The target is the coat protein from Steitzviridae.

Target sequence: MFADPQTITLDGAGGTAKNLVKINQDNYGSEYYLADADGLSEYRLKIRHSKETVKAGANPVDRHNVELTQYVYPTTAVPNGRTRQIYVVLRMEPGDSLTAAEDLFEALPHWLTDANSIKLLGWES

Starting binder sequence: GPPDDPEELSDIDKGEVEYAVDMAEEAEAKGEERMTRLYKGRAEQHGNYDRLRDFVRELRRQQ

Modelled complex:
């Protein structure tokens, strides 16, 4: 069970903590929300589990999704606002190794250091 | 570009399409316009939304 609220800290250690409060819950997921106190953005964290429809000749796949969305409110200069989203999806077969899945799940966030993130934003590959 | 026929998508892309279509329909039912557009946009990386939605529905009828 994930706690309420969920804390997201922008800019890592020493950054600004954002406390997102649960606004929705069903058997497969939850959503957390914050309209930021600065009046400039809102944030949504969505956790969702699903099973992909099994296609002929394919193995079953479970999906574990975590999505963080920021909506930057409109201004005169940017009348539609801006949407930014980052997400991770772990796809795995039911009954596969949970330890292997956890290791893989953690690897990508660890790789997303400041240095690598700056390179990605600079279109390096 | 993406294939005209969604059946030609990779299994990974089919999984993403299924998720994005489901989330778009859920957001639309809740009246969440921005989230609806977001998920439609994610699906549209893989083709025309109406064709992708029909593909997802057909997958489920075959279950």
């Amino acid at each position: 069970m994930f706690a309420d609220p969920q804390t997201i800290t922008l800019d890592g250690a020493g950054g600004t903590a954002k406390n997102l409060v649960k606004i929705n819950q069903d058997n497969y997921g939850s959503e957390y929300y914050l309209a930021d106190a600065d009046g400039l953005s809102e944030y949504r964290l969505k956790i969702r589990h699903s099973k992909e429809t099994v296609k002929a000749g394919a193995n079953p796949v479970d999906r574990h999704n975590v999505e963080l969305t920021q909506y930057v409110y409109p201004t005169t200069a940017v009348p539609n606002g801006r949407t930014r989203q980052i997400y991770v999806v772990l796809r795995m077969e039911p009954g596969d190794s949970l330890t292997a899945a956890e290791d893989l799940f953690e690897a990508l966030p660890h790789w997303l250091t400041d240095a690598n993130s700056i390179k990605l934003l600079g279109w390096e590959s | 570009g993406p294939p005209d026929d969604p059946e030609e998508l990779s299994d990974i892309d089919k999984g993403e399409v299924e998720y994005a279509v489901d989330m778009a329909e859920e957001a639309e039912a809740k009246g969440e316009e921005r989230m609806t557009r977001l998920y439609k946009g994610r699906a549209e990386q893989h083709g025309n939304y109406d064709r992708l939605r029909d593909f997802v529905r057909e997958l489920r009828r075959q279950q």

All structures and outcomes here are computed rather than measured, so experiments might tell a different story.

## Trial 1

Q: Binder E26, in helix 1, only grazes target K46 and R48. What does E26→K do?

A: Predicted binding is about the same, so the starting sequence remains the working design. The lysine finds no lasting partner. Tolerance of a reversed charge suggests that this position contributes little in this design.

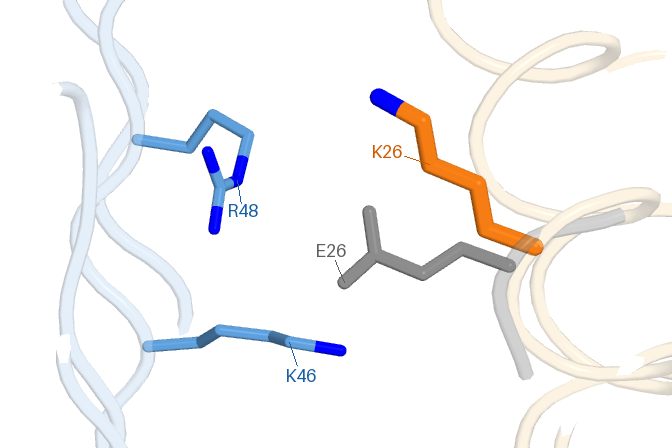
E26→K near target K46 and R48, with the old side chain in gray, the new one in orange and target residues in blue. The close-ups each come from a single predicted structure, whose polar contacts are dashed; the text follows the consensus of the predictions, so the two can differ.

## Trial 2

Q: Binder E18, in helix 1, hydrogen-bonds to target T53, including its backbone, while R60 in helix 3 brushes the same residue. What follows from E18→Y with R60→Y?

A: The variant is predicted to bind more weakly and is dropped. The model cannot place it reliably on the target. Losing the glutamate's hydrogen bonds may matter, but the two mutations cannot be judged separately.

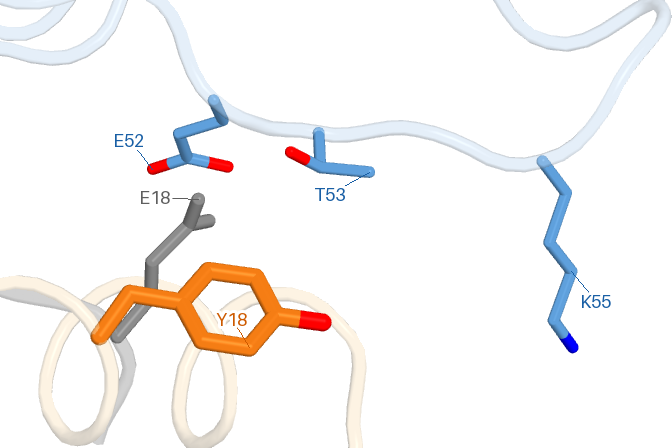
E18→Y beside target E52, T53 and K55.

## Trial 3

Q: What if binder E26, with its slight reach toward target K46 and R48, is shortened by E26→D?

A: Expected binding hardly changes, and the mutation is not kept. Aspartate only skims target K46. As with lysine, there was probably little interaction to lose.

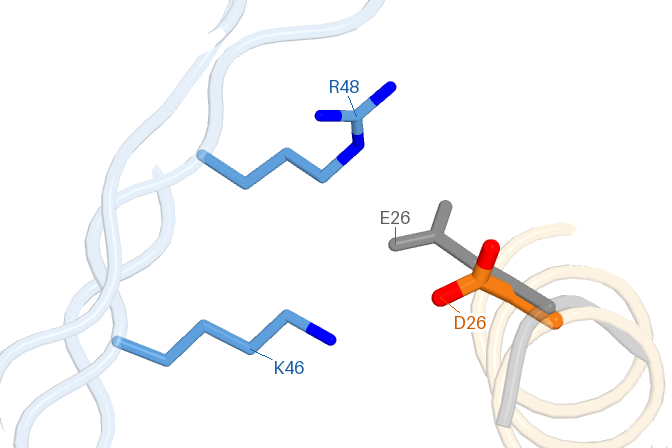
E26→D with target K46 and R48.

## Trial 4

Q: Binder G15, in helix 1, lies just within reach of target E52 and R63. R34, in helix 2, forms a salt bridge with target E42 and rests against Y71. How do G15→M and R34→N fare together?

A: This is expected to be a weaker binder and is set aside. No dependable bound structure emerges. Methionine could crowd the space glycine left open, and asparagine lacks arginine's charge and reach; either might be responsible.

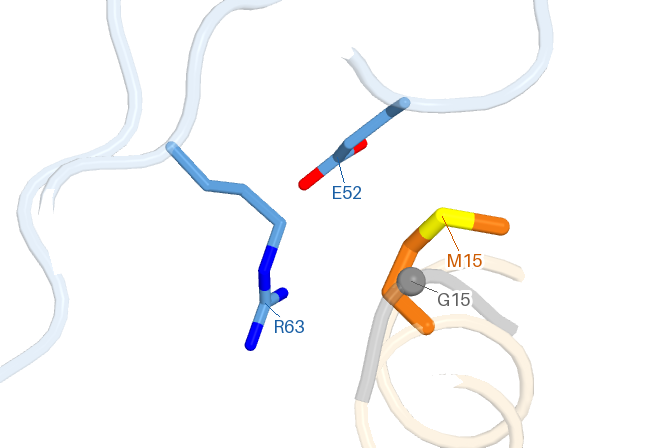
G15→M next to target E52 and R63.

## Trial 5

Q: Binder E32, in the loop between helices 1 and 2, makes a salt bridge with target R44. What happens with E32→Q?

A: The prediction is essentially level, and the working design stands. Neutral glutamine holds no persistent contact. The bridge seems dispensable, perhaps because a loop charge can interact with water about as well as with the target.

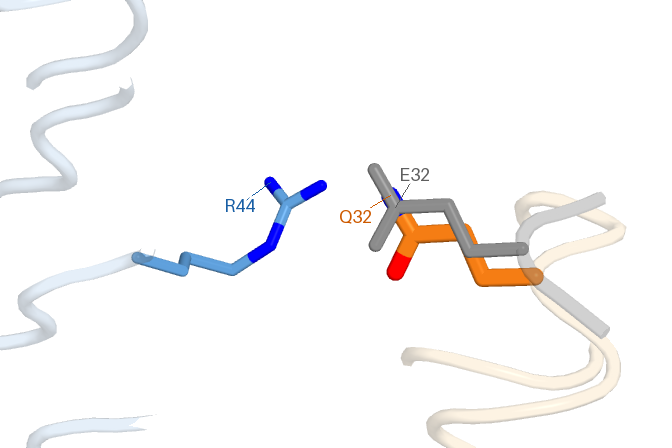
E32→Q near target R44.

## Trial 6

Q: Binder R42, in helix 2, pairs with the charge of target E67, hydrogen-bonds to Q85 and lies against Y87. What is the effect of R42→I?

A: The design is predicted to bind more weakly, and arginine stays. Its position on the target becomes uncertain. A short, branched hydrocarbon can supply neither the salt bridge nor the hydrogen bond, which probably contributes.

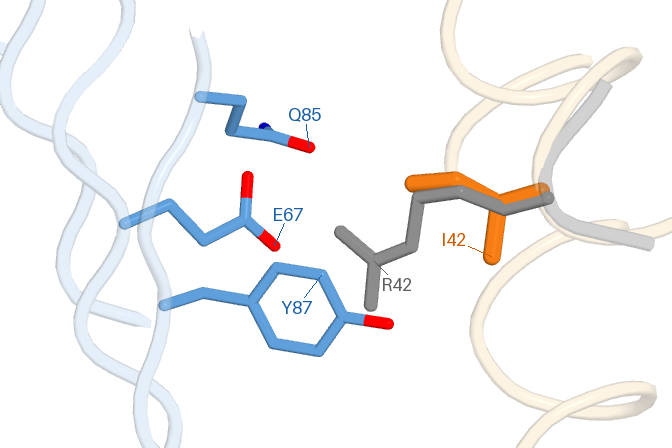
R42→I facing target E67, Q85 and Y87.

## Trial 7

Q: Binder M23, in helix 1, leans on target R48. The terminal Q63 sits against target T53 and hydrogen-bonds to the backbone of V54. What comes of M23→E with Q63→N?

A: The pair is predicted to bind more tightly, and both mutations enter the working design. Binder E23 forms a salt bridge with target K46, while N63 only lightly touches the target loop from T53 to A56. Binder Y19 also gains a hydrogen bond to target N65. An acid plausibly suits the positive K46 and R48 patch better than methionine, although neither mutation is tested alone.

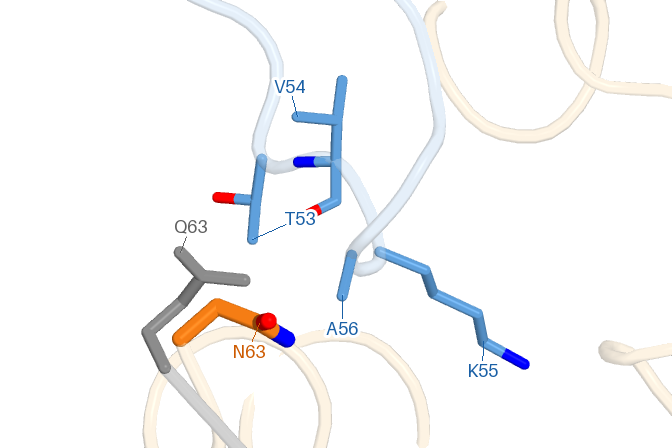
Q63→N along target T53, V54, K55 and A56.

## Trial 8

Q: Binder G15 is barely in contact with target E52 and R63, and E18 both hydrogen-bonds to and packs against target T53. What do G15→N and E18→K do?

A: A weaker binder is expected, so neither is retained. N15 meets target E52 and hydrogen-bonds to the T53 backbone, but K18 has no stable contact. The salt bridge from binder E7 to target K55 also disappears. Lysine cannot accept hydrogen bonds as glutamate does, and the asparagine may fail to compensate or may carry its own cost.

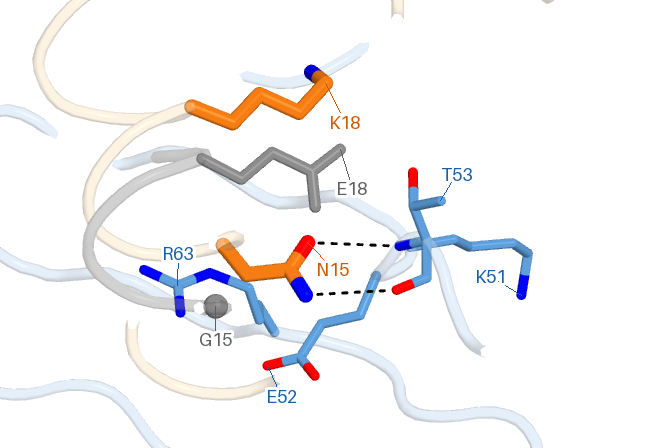
G15→N and E18→K around target K51, E52, T53 and R63.

## Trial 9

Q: Binder E26 now bridges to target R48 while lying near the like-charged target D26. Binder R42 still engages target E67, Q85 and Y87. How does E26→Y with R42→K compare?

A: This combination is predicted to bind more weakly and is discarded. Y26 merely grazes target N24 and D26, whereas K42 keeps the same kinds of contact as arginine. Binder Y19 loses its hydrogen bond to target N65. The missing bridge to R48 may count, but so may lysine's smaller hydrogen-bonding group.

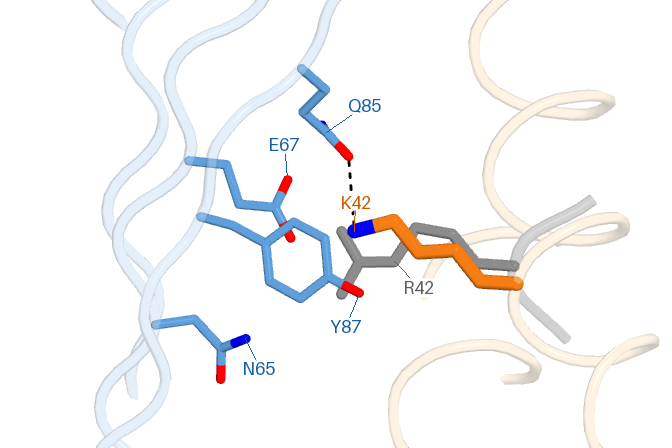
R42→K with target N65, E67, Q85 and Y87.

## Trial 10

Q: What if R42→Y puts an aromatic ring in place of the binder arginine that contacts target E67, Q85 and Y87?

A: The result is expected to be a much weaker binder, and the working design is unchanged. Tyrosine still hydrogen-bonds to target Q85 and packs against Q85 and Y87, but the salt bridge to E67 is gone. Packing and hydrogen bonding apparently cannot replace a flexible, positive side chain here.

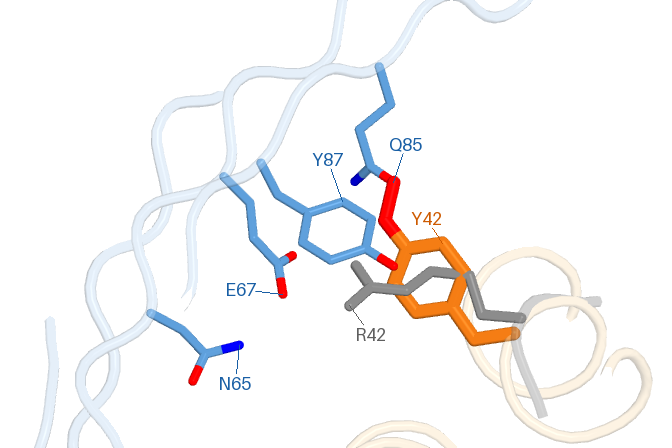
R42→Y among target N65, E67, Q85 and Y87.

## Trial 11

Q: Binder M35, in helix 2, rests on target R44. What does M35→E bring?

A: It is predicted to bind more tightly and becomes the working design. Glutamate keeps the packing on target R44, forms salt bridges with R44 and K46, and both packs against and hydrogen-bonds to Y71. Binder Y39 gains a hydrogen bond to target Q85. Matching the basic patch appears to outweigh the nearby negative charge of target E31.

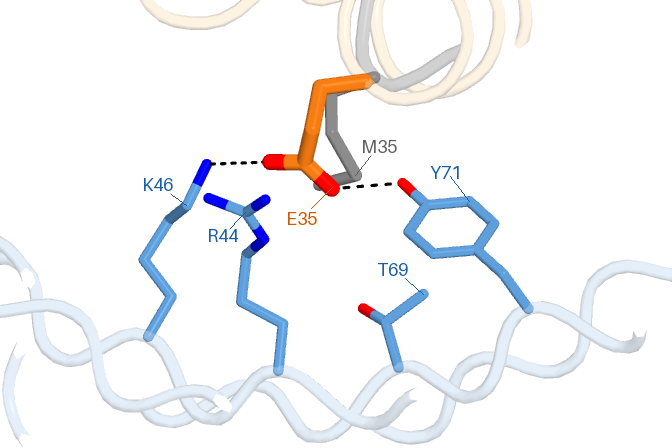
M35→E beside target R44, K46, T69 and Y71.

## Trial 12

Q: Binder L38, in helix 2, packs against target Q85. How does L38→H fare?

A: The variant is predicted to bind much more weakly, so leucine remains. Histidine scarcely reaches target Q85. Elsewhere, binder Y19 stops packing on target E67, and binder R42 comes close to the like-charged target R63. A flat, polar ring may fit poorly enough to shift neighboring contacts.

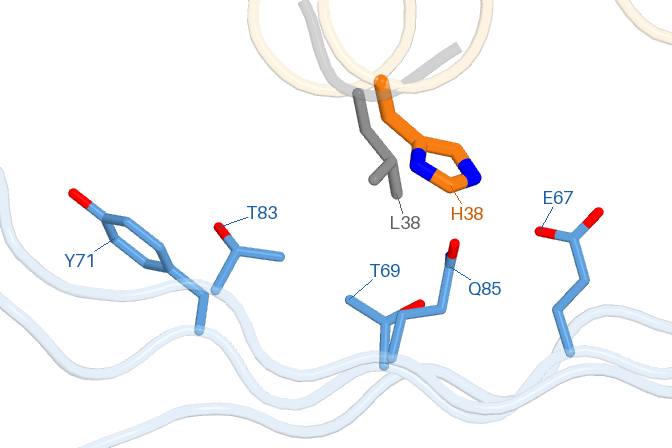
L38→H with target E67, T69, Y71, T83 and Q85.

## Trial 13

Q: And what does the hydrophobic ring of L38→F do where the binder's leucine meets target Q85?

A: It is expected to make a far weaker binder and is not adopted. Phenylalanine makes only glancing contact with target Q85, and binder Y19 again loses its packing on target E67. Hydrophobicity alone seems insufficient, which points to leucine's size and shape.

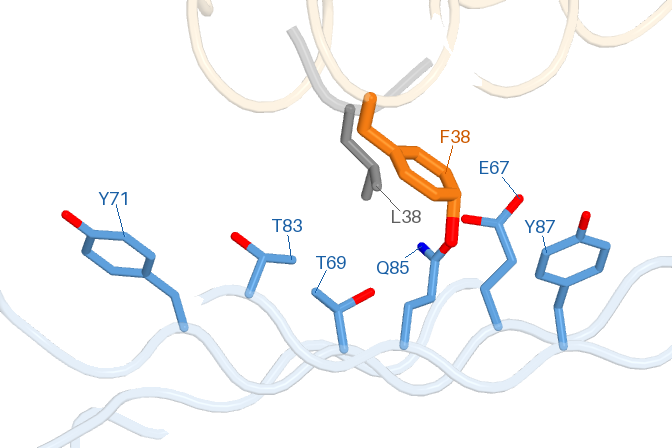
L38→F with target E67, T69, Y71, T83, Q85 and Y87.

## Trial 14

Q: Binder K30, in helix 1, sits near the like-charged target R48, and L38 lies on target Q85. What happens when K30→E accompanies L38→F?

A: The design is predicted to bind far more weakly, and both mutations are left behind. E30 finds no regular partner. F38 does pack on target Q85 this time, yet binder E26 and E32 lose their bridges to target R48 and R44. Since L38→F is similarly costly alone, it probably accounts for the drop, and removing the repulsion does not rescue it.

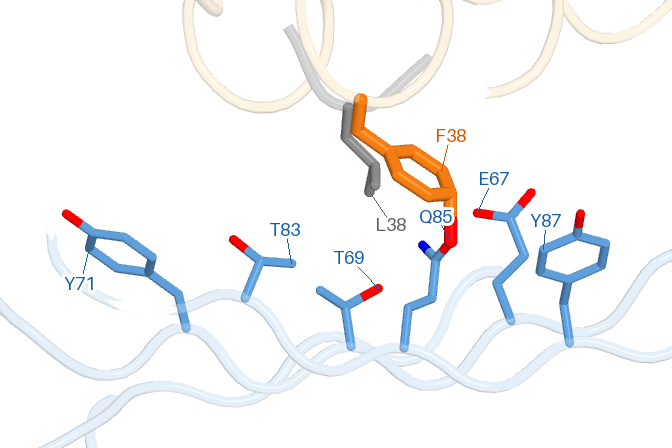
L38→F, here paired with K30→E, near target E67, T69, Y71, T83, Q85 and Y87.

## Trial 15

Q: Binder L59, in helix 3, lies against target T53 and K55. What is the result of L59→N?

A: A stronger binder is expected, and the mutation joins the working design. Asparagine only brushes target T53, while binder R34 gains packing on target Y73. The local contacts do not explain the improvement, though a small shift in how the binder sits might.

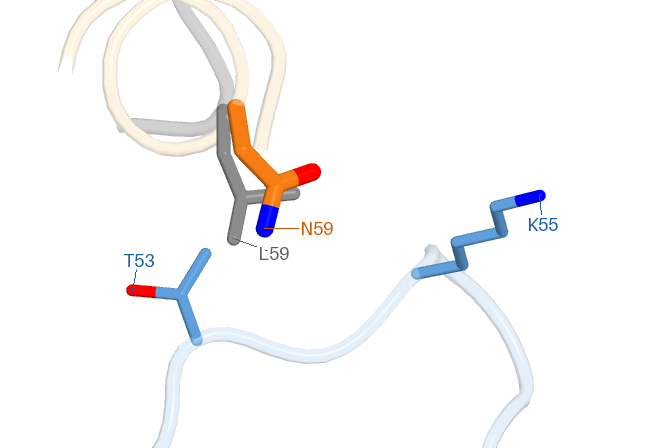
L59→N near target T53 and K55.

## Trial 16

Q: Binder R42 holds target E67, Q85 and Y87, and the terminal N63 now rests on target V54. What do R42→M and N63→S do together?

A: They are predicted to make the design bind much more weakly and are not carried forward. M42 keeps only the packing on target Y87, and S63 skims target T53 and V54. Binder Y39 also loses its hydrogen bond to target Q85. Losing arginine's polar contacts is the likely cause, given the other replacements at 42, but serine may contribute.

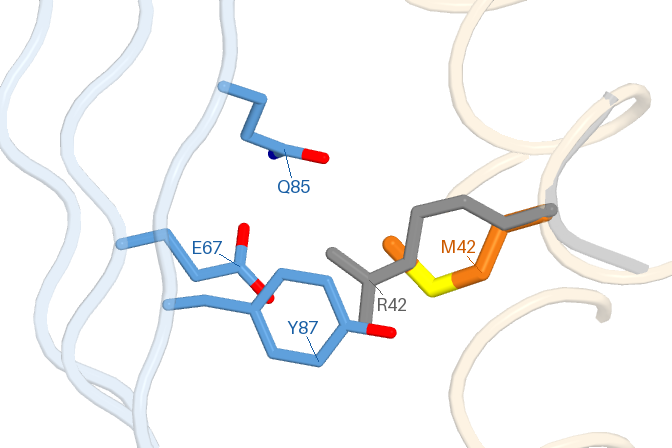
R42→M facing target E67, Q85 and Y87.

## Trial 17

Q: Binder R60, in helix 3, makes only slight contact with target T53. What follows from R60→I?

A: This is expected to be a much weaker binder, so arginine is kept. Isoleucine has no consistent target contact, and binder E23 stops packing on target R48. These changes hardly explain so large a loss. Arginine might support the binder's own fold or charge balance.

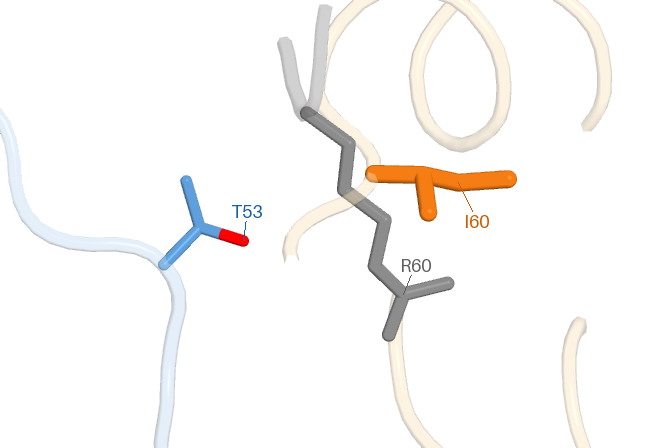
R60→I near target T53.

## Trial 18

Q: Binder E16, in helix 1, forms a salt bridge with target R63. What does E16→K do?

A: The variant is predicted to bind far more weakly and is dropped. The model finds no trustworthy bound arrangement. The reversal probably turns attraction to target R63 into repulsion.

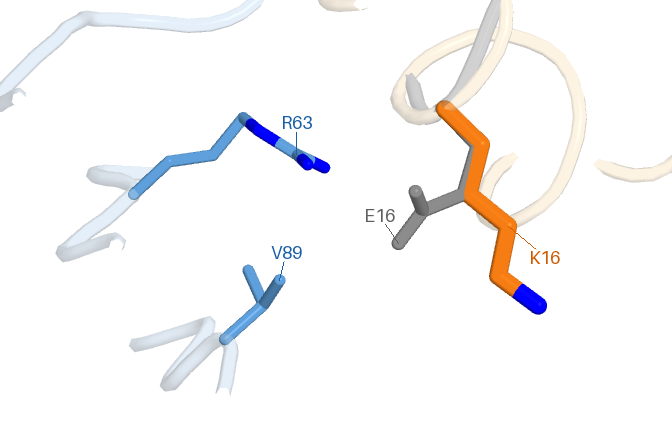
E16→K near target R63 and V89, with the variant superimposed on the working design's pose.

## Trial 19

Q: What if L38→E places an acid where the binder's leucine packs on target Q85?

A: A far weaker binder is expected, and the working design stays. Glutamate only grazes target T69, T83 and Q85, none of which offers a positive charge. Binder Y19 loses its packing on target E67, as with the other replacements at 38. Leucine's fit may help seat the wider interface.

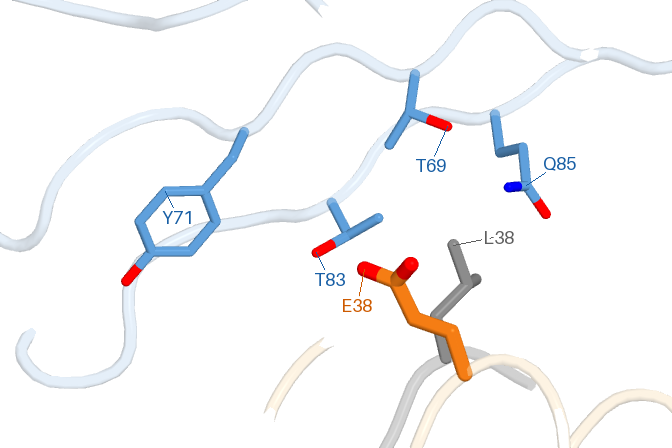
L38→E with target T69, Y71, T83 and Q85.

## What the predictions favor

The best design overall comes from trial 15. It carries M23→E, M35→E, L59→N and Q63→N, and is predicted to bind much more tightly than the start, with a confidently modelled interface.

Final binder sequence: GPPDDPEELSDIDKGEVEYAVDEAEEAEAKGEERETRLYKGRAEQHGNYDRLRDFVRENRRQN

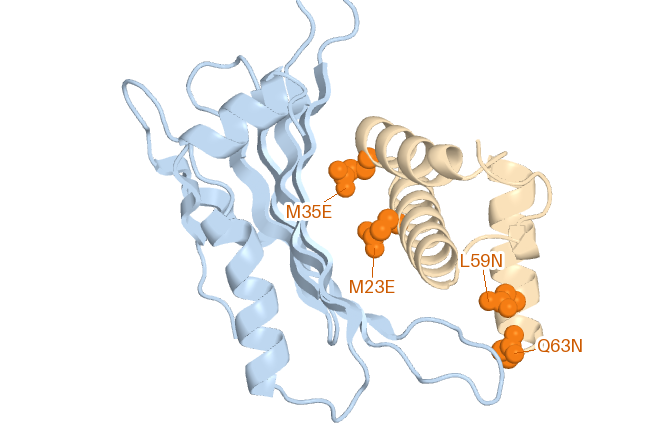
The final complex, with the target in pale blue, the binder in pale orange and the side chains that differ from the start as orange spheres.

The predictions favor acids facing the target's basic residues: binder E16 at target R63, E35 at target R44 and K46, and probably E23 at target K46 and R48. Next to these, they favor arginine at binder position 42, serving target E67, Q85 and Y87, and leucine at 38 against target Q85.

Binder Y19 and Y39 hydrogen-bond to target E67 in the final model, though neither is mutated. Binder E18 at target T53 and R34 at target E42, Y71 and Y73 also look worth keeping, but are changed only alongside other residues. Binder positions 26 and 32 appear tolerant in the starting design, and asparagine is preferred to leucine at 59.

In the binder, the predictions argue against a positive charge at 16, rings or an acid at 38, uncharged side chains at 42, and isoleucine in place of R60, even though that arginine hardly meets the target.